# Side-chain replacements in an antibody Fv against D-alanine--poly(phosphoribitol) ligase subunit 2

Target, from Gammaproteobacteria: MENKIIEIISRVSKKKSEDILNNMSEKELWDSFAHLELILSLEEEFDLMLDPEEIAEMRTPLKVIEVIKDKI

Starting Fv: VH: EVQLVESGGGLVQPGGSLRLSCAASGFTLSVYVMHWVRQAPGKGLEWVGWILSSKGMGDYADSVKGRFTISADTSKNTAYLQMNSLRAEDTAVYYCARYEDAIAYWGQGTLVTVSS VL: DIQMTQSPSSLSASVGDRVTITCRASQDISDHLAWYQQKPGKAPKLLIYSADILQSGVPSRFSGSGSGTDFTLTISSLQPEDFATYYCQQSLSVPVTFGQGTKVEIK

Predicted starting complex, target first:
């Protein structure tokens, strides 16, 4: 589950999974619109509906994993 | 093939209204971030706003906030730019565009002229 | 708001020249910078995104570099079809902002 999340982040951010794992608290790995792409990809992968507050929170790889884990 | 076709541009008086359309083909518009960008004659590019209609999300440049509205009709695969209280400085070619890694796919543009 | 300042505003060059255009952001935008080419009467065309990633179908003579606030677009050997106006653009935060443009003209 965490591996799939990192794969999706890597694809959307155009950064290697290794670089993402080394920057789990970084807020600027992807831009404002890649952020929305990420949200849509995660909703499709995990069959989820994320609300605006959750979306706004998910700006680091760590917070993305936390929010998705809480929704599964 | 991704295509975007803007229409609805024309001549309008100050204070008037106009609605632009952006017909999309080759993709489902509602699940992509769509942008409107304008360019005054002989000038640079100015971002107008964005929409992600599947999530009901969007925002506008301060220069148009309160006067312009971006919307979409999923059944027609079309985005709209409703422009109200038009001013001379709104004269521009208006582009709709689809985000993919950057603002990557652009329509041909439609000219809006605001003049007495 | 993040302002984007391009330099120079215009330049004249000959076919085969190496051309360098710079873009400076008013604050750190990491690598969230795109470059566009626009010819008269046409829509902009994406060249480079994420500061240094070449868009599919764009010739390899175009390259981008930079991070933070200072970015560069380079054309290694200018071709006749490269005479156009070039824009940088940041998307780290809303509002999206473009540089004022750099016109590349034939000498």
């Amino acid at each position: 589950m965490e591996n799939k999340i990192i794969e999706i982040i890597s694809r959307v951010s155009k950064k290697k999974s290794e670089d993402i794992l080394n920057n789990m608290s970084e807020k600027e790995l992807w831009d404002s619109f890649a952020h929305l792409e990420l949200i849509l990809s995660l909703e499709e992968e995990f069959d989820l509906m994320l609300d605006p507050e959750e979306i706004a929170e998910m700006r680091t790889p760590l917070k993305v994993i936390e929010v998705i884990k809480d929704k599964i | 093939e991704v295509q975007l076709v803007e229409s609805g541009g024309g001549l309008v008086q100050p204070g008037g209204s106009l609605r632009l359309s952006c017909a999309a083909s080759g993709f489902t518009l509602s699940v992509y971030v769509m942008h409107w960008v304008r360019q005054a004659p002989g000038k640079g590019l100015e971002w107008v706003g964005w929409i992600l209609s599947s999530k009901g999300m969007g925002d506008y440049a301060d220069s148009v906030k309160g006067r312009f509205t971006i919307s979409a009709d999923t059944s027609k695969n079309t985005a709209y730019l409703q422009m109200n209280s038009l001013r001379a400085e709104d004269t521009a070619v208006y582009y709709c565009a689809r985000y993919e890694d950057a603002i990557a796919y652009w329509g041909q543009g439609t000219l809006v002229t605001v003049s007495s | 708001d993040i302002q984007m300042t391009q330099s120079p505003s215009s330049l004249s060059a000959s076919v085969g020249d190496r051309v360098t255009i710079t873009c400076r952001a008013s604050q750190d935008i990491s690598d969230h910078l795109a470059w566009y080419q626009q010819k008269p009467g046409k829509a902009p065309k994406l060249l480079i995104y994420s500061a240094d990633i070449l868009q599919s179908g764009v010739p390899s003579r175009f390259s981008g570099s930079g991070s933070g606030t200072d970015f560069t677009l380079t054309i290694s050997s200018l071709q006749p079809e490269d005479f156009a106006t070039y824009y940088c653009q940041q998307s780290l935060s809303v509002p999206v902002t473009f540089g004022q443009g750099t016109k590349v003209e034939i000498k």

The site centred on the target's helical residues F33, L36 and L40, bordered by acidic E28, D31, E37 and E43 and by the loop lysines K14 and K15. Antibody residues are numbered sequentially along each chain. All structures and outcomes came from computational prediction, and none was measured.

## 1. Light-chain S30Q and S91P

Light-chain S30 grazed target E28, while S91 hydrogen-bonded to D31 and lay against F33. The double variant was predicted to perform better than the starting design and became the running best.

Q30 reached target E26 with a hydrogen bond and rested on E28. P91 lost the bond to D31 but kept the packing and a backbone bond to S32. Glutamine's reach or proline's rigidity may have helped, though neither was tested alone.

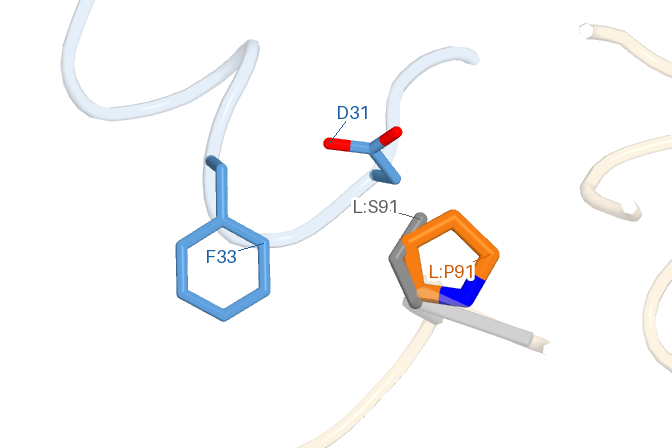
Light-chain S91P beside target D31 and F33, with the old side chain gray, the new one orange and the target's residues blue. Each close-up shows one of several predicted models, with close polar atoms joined by dashes; only those that persist from model to model count as bonds in the text.

## 2. Heavy-chain S54N and Y99I

Heavy-chain S54 only brushed target L40, whereas Y99 hydrogen-bonded to D31 and also contacted F33, A34 and E37. Predicted binding affinity declined sharply.

The variant could not be placed reliably on the target. Isoleucine lacks tyrosine's reach and polar tip, making Y99I the likelier cause, although N54 may have contributed.

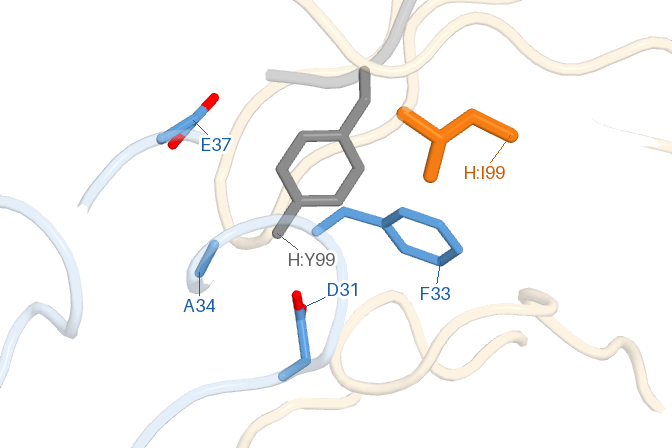
Heavy-chain Y99I, laid onto the earlier design's pose, with target D31, F33, A34 and E37.

## 3. Heavy-chain K55L and light-chain P91T

Heavy-chain K55 lay along target L40, formed a salt bridge with E43 and hydrogen-bonded to the L50 backbone. Light-chain P91 sat against D31 and F33. Predicted affinity fell relative to the running best.

L55 contacted target I39 and L40 but could make neither polar interaction. T91 bonded to D31 and lost F33. Either loss could explain the decline.

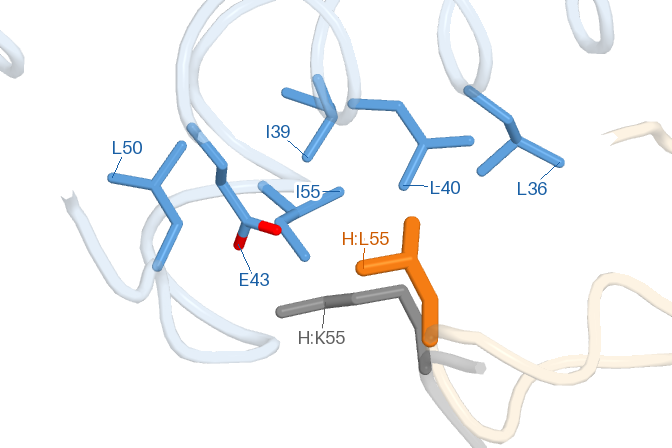
Heavy-chain K55L among target I39, L40, E43 and L50.

## 4. Heavy-chain W50Y

Heavy-chain W50 rested against target F33 and L36. The W50Y variant was predicted to outperform the running best and took its place.

Y50 kept both contacts, and light-chain V94 now also reached F33. The smaller ring may have let the two chains close more snugly around that phenylalanine.

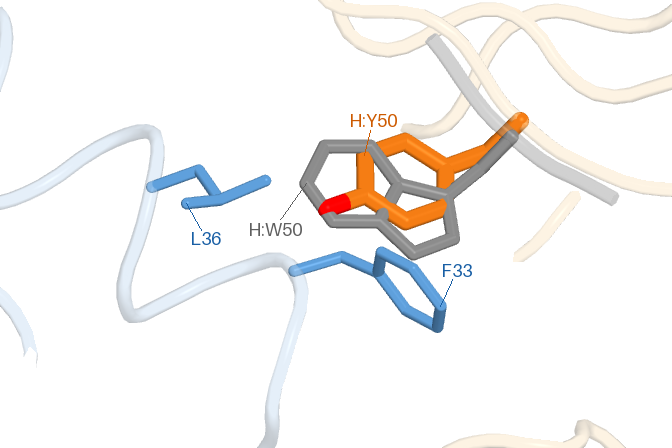
Heavy-chain W50Y beside target F33 and L36.

## 5. Light-chain H32F and L92N

Light-chain H32 hydrogen-bonded to the target's E28 backbone and leaned on W30. L92 covered E28 and made backbone bonds to S32. Modelled binding affinity dropped steeply.

F32 contacted target W30 and D31, but its ring could not hydrogen-bond. N92 lost the E28 packing and one bond to S32, and light-chain Q30 let go of E26. Together, the replacements probably loosened the hold on this loop.

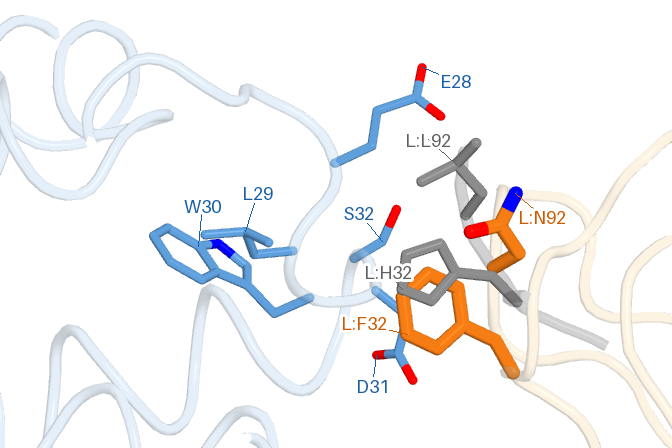
Light-chain H32F and L92N along target E28 to S32.

## 6. Heavy-chain S54Q

Heavy-chain S54 lay at the rim, scarcely meeting target L40. Expected affinity stayed about level, and the running best was retained.

Q54 made the same marginal contact, suggesting that a longer polar side chain found nothing useful here.

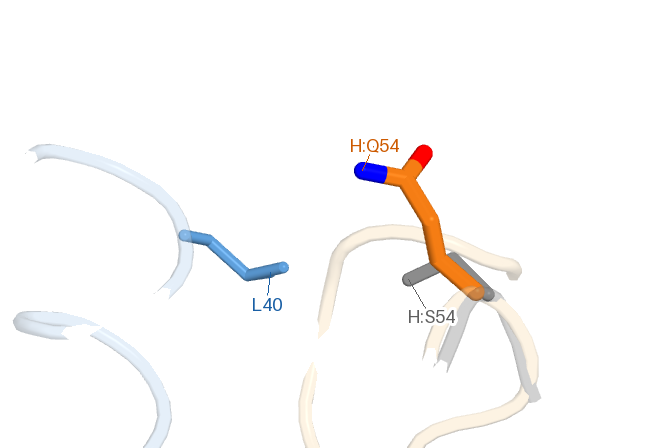
Heavy-chain S54Q near target L40.

## 7. Heavy-chain Y50F and K55S

Heavy-chain Y50 contacted target F33 and L36, and K55 engaged L40, E43 and the L50 backbone. The variant was predicted to perform far worse than the running best.

F50 preserved both ring contacts, whereas S55 had no lasting contact with the target. As in design 3, removing the lysine was a plausible cause, though the missing tyrosine hydroxyl could also have mattered.

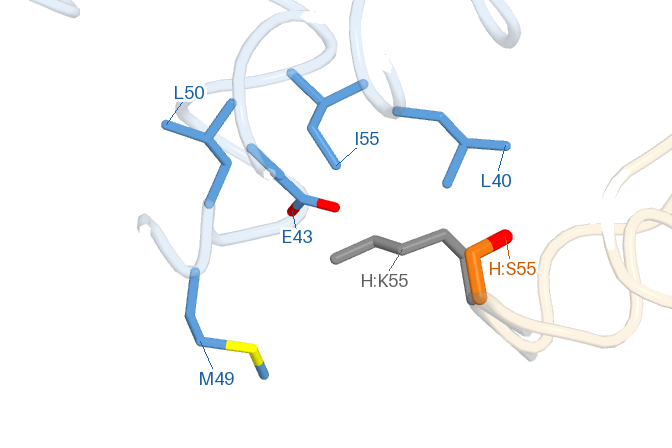
Heavy-chain K55S with target L40, E43 and L50.

## 8. Heavy-chain Y99R and light-chain Q30L

Heavy-chain Y99 spanned target D31, F33, A34 and E37, while light-chain Q30 hydrogen-bonded to E26 and E28. Computed binding affinity declined markedly.

R99 formed salt bridges with target D31 and E37 and still contacted F33 and A34. L30 stayed against E28 without either hydrogen bond, and heavy-chain K55 lost its bond to the L50 backbone. These losses may have outweighed the new charge pairs, so arginine itself was not necessarily at fault.

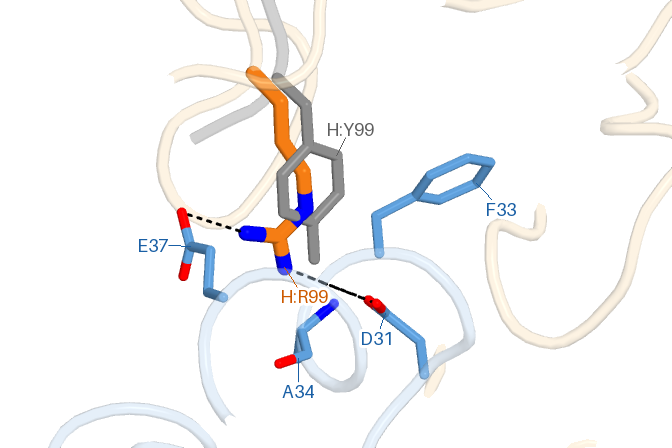
Heavy-chain Y99R with target D31, F33, A34 and E37.

## 9. Light-chain H32Y and S93E

Light-chain H32 held the target's E28 backbone and W30, while S93 just skimmed S32. Predicted affinity fell far below that of the running best.

No dependable binding arrangement emerged. Tyrosine may have been too large for the histidine's place, or E93 may have been repelled by the acidic loop.

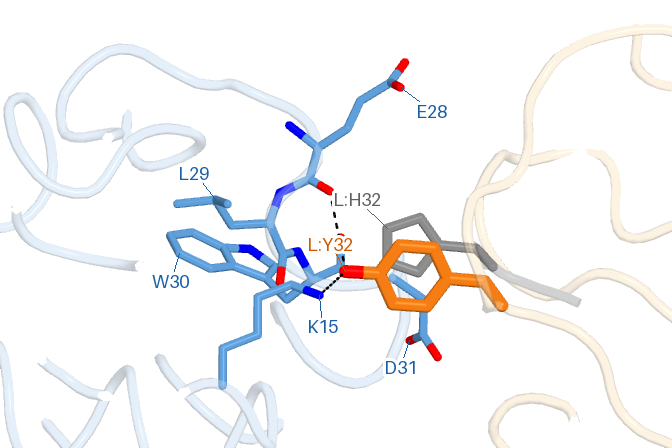
Light-chain H32Y near target E28, W30 and D31.

## 10. Heavy-chain Y50R

Heavy-chain Y50 lay against the nonpolar target residues F33 and L36. The Y50R variant was predicted to perform much worse than the running best.

This single replacement left the complex without a credible pose. Arginine presumably put a poorly compensated charge where a ring had covered hydrophobic surface.

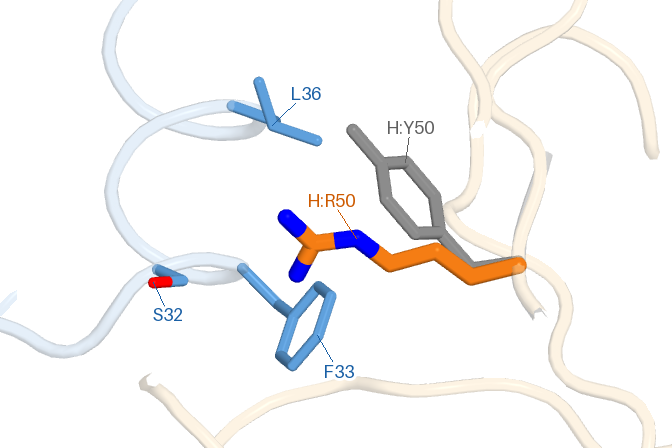
Heavy-chain Y50R, laid onto the earlier design's pose, with target S32, F33 and L36.

## 11. Light-chain P91L and L92M

Light-chain P91 contacted target D31 and F33, L92 contacted E28, and both made backbone bonds to S32. Predicted binding affinity declined greatly.

L91 and M92 kept most of these contacts, but position 92 lost a bond to S32, and light-chain Q30 shifted from E26 to the backbone of K27 and E28. A change in loop shape was possible, but the contacts did not explain so large a drop.

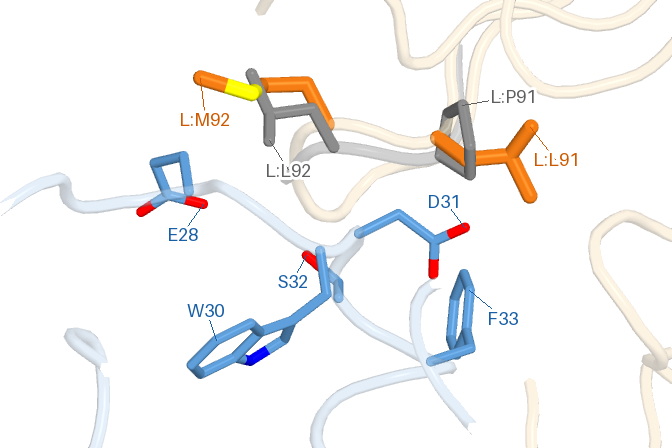
Light-chain P91L and L92M with target E28, D31, S32 and F33.

## 12. Heavy-chain M57L and light-chain P91S

Heavy-chain M57 reached target L36 and I55, and light-chain P91 sat against D31 and F33. Relative to the running best, modelled affinity fell.

L57 lost I55 and hardly met L36. The restored S91 regained its hydrogen bond to D31, but light-chain L92 lost a backbone bond to S32. Leucine's shorter reach or a more flexible loop without proline could have been responsible.

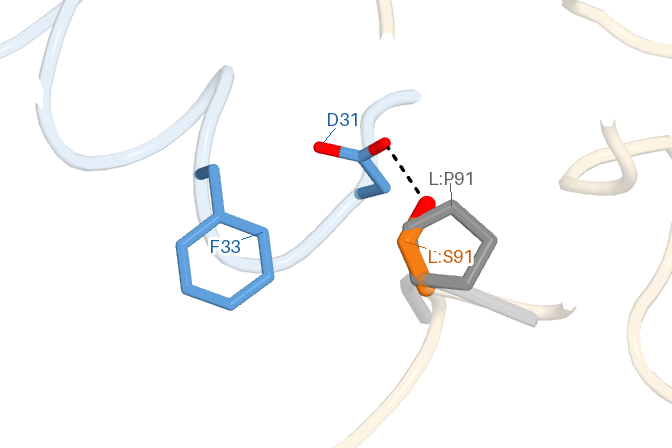
Light-chain P91S beside target D31 and F33.

## 13. Heavy-chain Y50I, L52M and D101M

Heavy-chain Y50 and L52 together covered target F33, L36 and L40, and D101 formed a salt bridge with K14. The variant was predicted to perform far worse than the running best.

Its position on the target was too uncertain to assign contacts. Losing the ring at position 50 or the polar partner for K14 may have mattered, but the three replacements could not be separated.

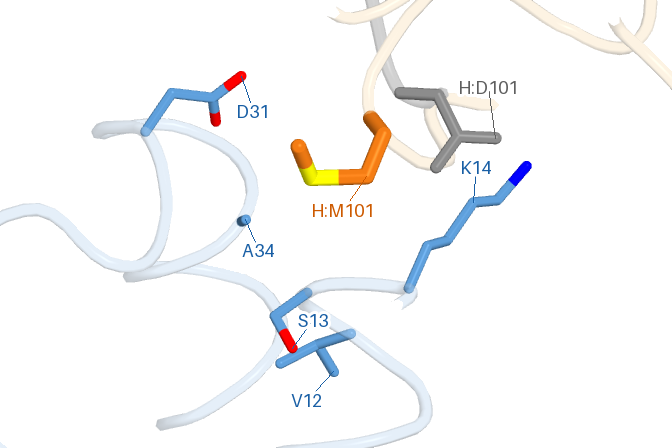
Heavy-chain D101M near target K14, D31 and A34.

## 14. Heavy-chain Y99H and D101G, light-chain Q30R

Heavy-chain Y99 touched target D31, F33, A34 and E37, and D101 paired with K14. Light-chain Q30 hydrogen-bonded to E26 and E28. Expected binding affinity declined steeply.

H99 retained only F33, and G101 made just glancing contact with K14 and D31. R30 formed salt bridges with E26 and E28, which apparently could not offset the heavy-chain losses.

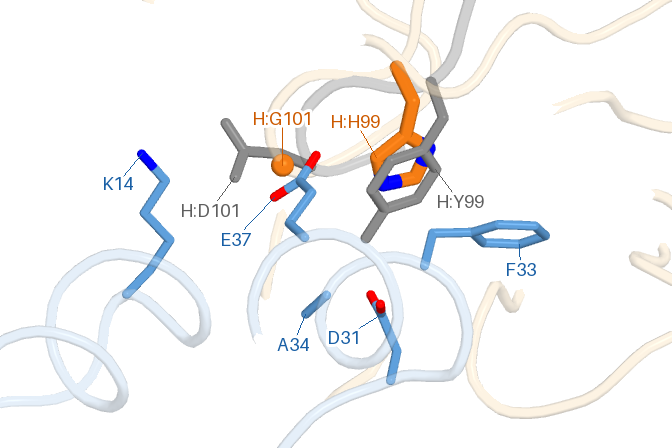
Heavy-chain Y99H and D101G with target K14, D31, F33, A34 and E37.

## 15. Heavy-chain Y50W and D101G

Heavy-chain Y50 rested on target F33 and L36, while D101 bridged to K14. Computed affinity fell far short of the running best.

W50 kept both contacts, but the K14 salt bridge disappeared, and heavy-chain K55 lost its bond to the L50 backbone. Design 4 had already favored tyrosine over tryptophan, and glycine probably added to the cost.

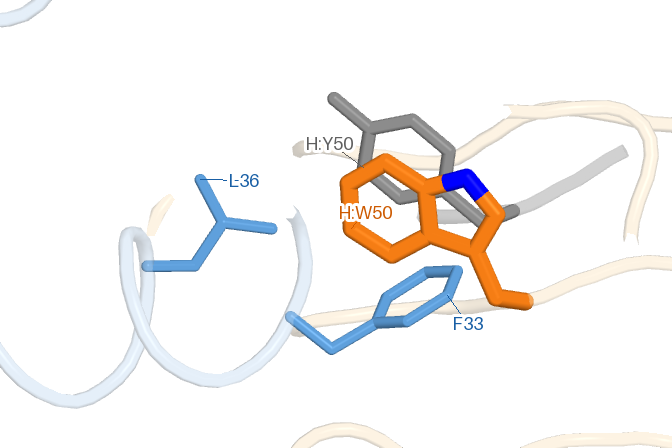
Heavy-chain Y50W beside target F33 and L36.

## 16. Heavy-chain Y99R and D101N, light-chain I53L

Heavy-chain Y99 contacted target D31, F33, A34 and E37, and D101 paired with K14. Light-chain I53 had no consistent contact. The variant was predicted to perform better than the running best and replaced it.

R99 formed a salt bridge with target E37 and stayed against F33 and A34. N101 hydrogen-bonded to K14, which L53 also contacted. Asparagine may have kept a partner for the lysine while removing a negative charge near E37. Unlike design 8, which also carried R99, this one retained light-chain Q30. No replacement could be credited alone.

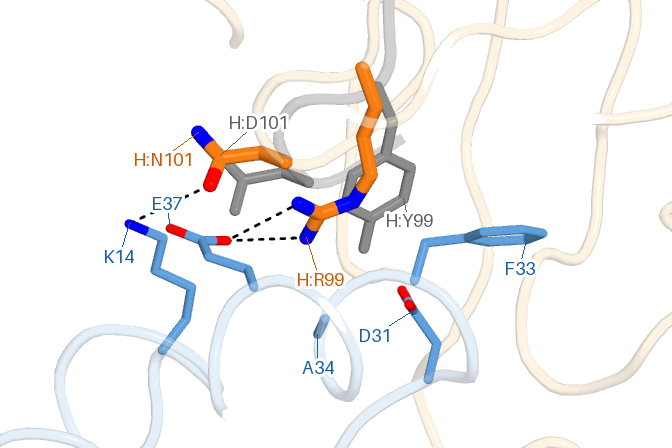
Heavy-chain Y99R and D101N with target K14, D31, F33, A34 and E37.

## The final design and what the target favors

Design 16 was the best overall, with a confidently modelled interface and far better predicted binding than the start. It carried heavy-chain W50Y, Y99R and D101N, and light-chain S30Q, I53L and S91P.

Final Fv: VH: EVQLVESGGGLVQPGGSLRLSCAASGFTLSVYVMHWVRQAPGKGLEWVGYILSSKGMGDYADSVKGRFTISADTSKNTAYLQMNSLRAEDTAVYYCARRENAIAYWGQGTLVTVSS VL: DIQMTQSPSSLSASVGDRVTITCRASQDIQDHLAWYQQKPGKAPKLLIYSADLLQSGVPSRFSGSGSGTDFTLTISSLQPEDFATYYCQQPLSVPVTFGQGTKVEIK

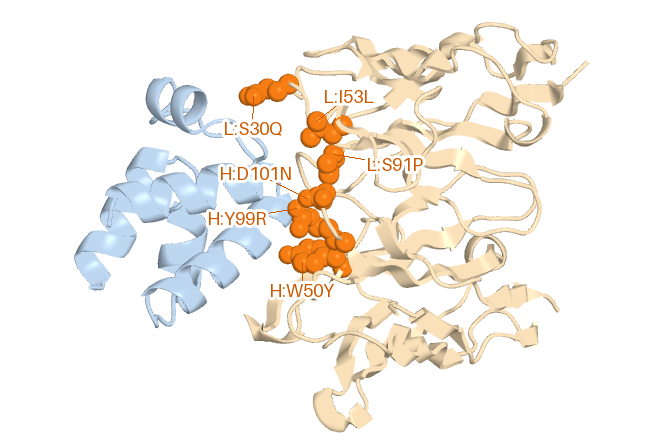
The final complex, with the target pale blue, the binder pale orange and side chains that differ from the start as orange spheres.

The predictions favored uncharged packing around target F33, L36 and L40, supplied by heavy-chain V33, H35, Y50, L52 and M57 and light-chain P91 and V96. The clearest evidence concerned heavy-chain position 50, where tyrosine beat tryptophan and arginine was strongly disfavored. Heavy-chain position 54 was indifferent between serine and glutamine.

The other preferences were inferred from combined replacements. On the heavy chain, they were lysine at 55 for target E43, a long side chain with a polar tip at 99 (tyrosine, or arginine alongside N101 and light-chain L53), and a hydrogen-bond acceptor at 101 for K14. On the light chain, Q30, H32, P91 and L92 suited the target segment from E26 to F33.

The predictions argued against trading these polar contacts for nonpolar or very short side chains, or enlarging light-chain positions 32 and 91. Added salt bridges did not rescue designs that lost contacts elsewhere.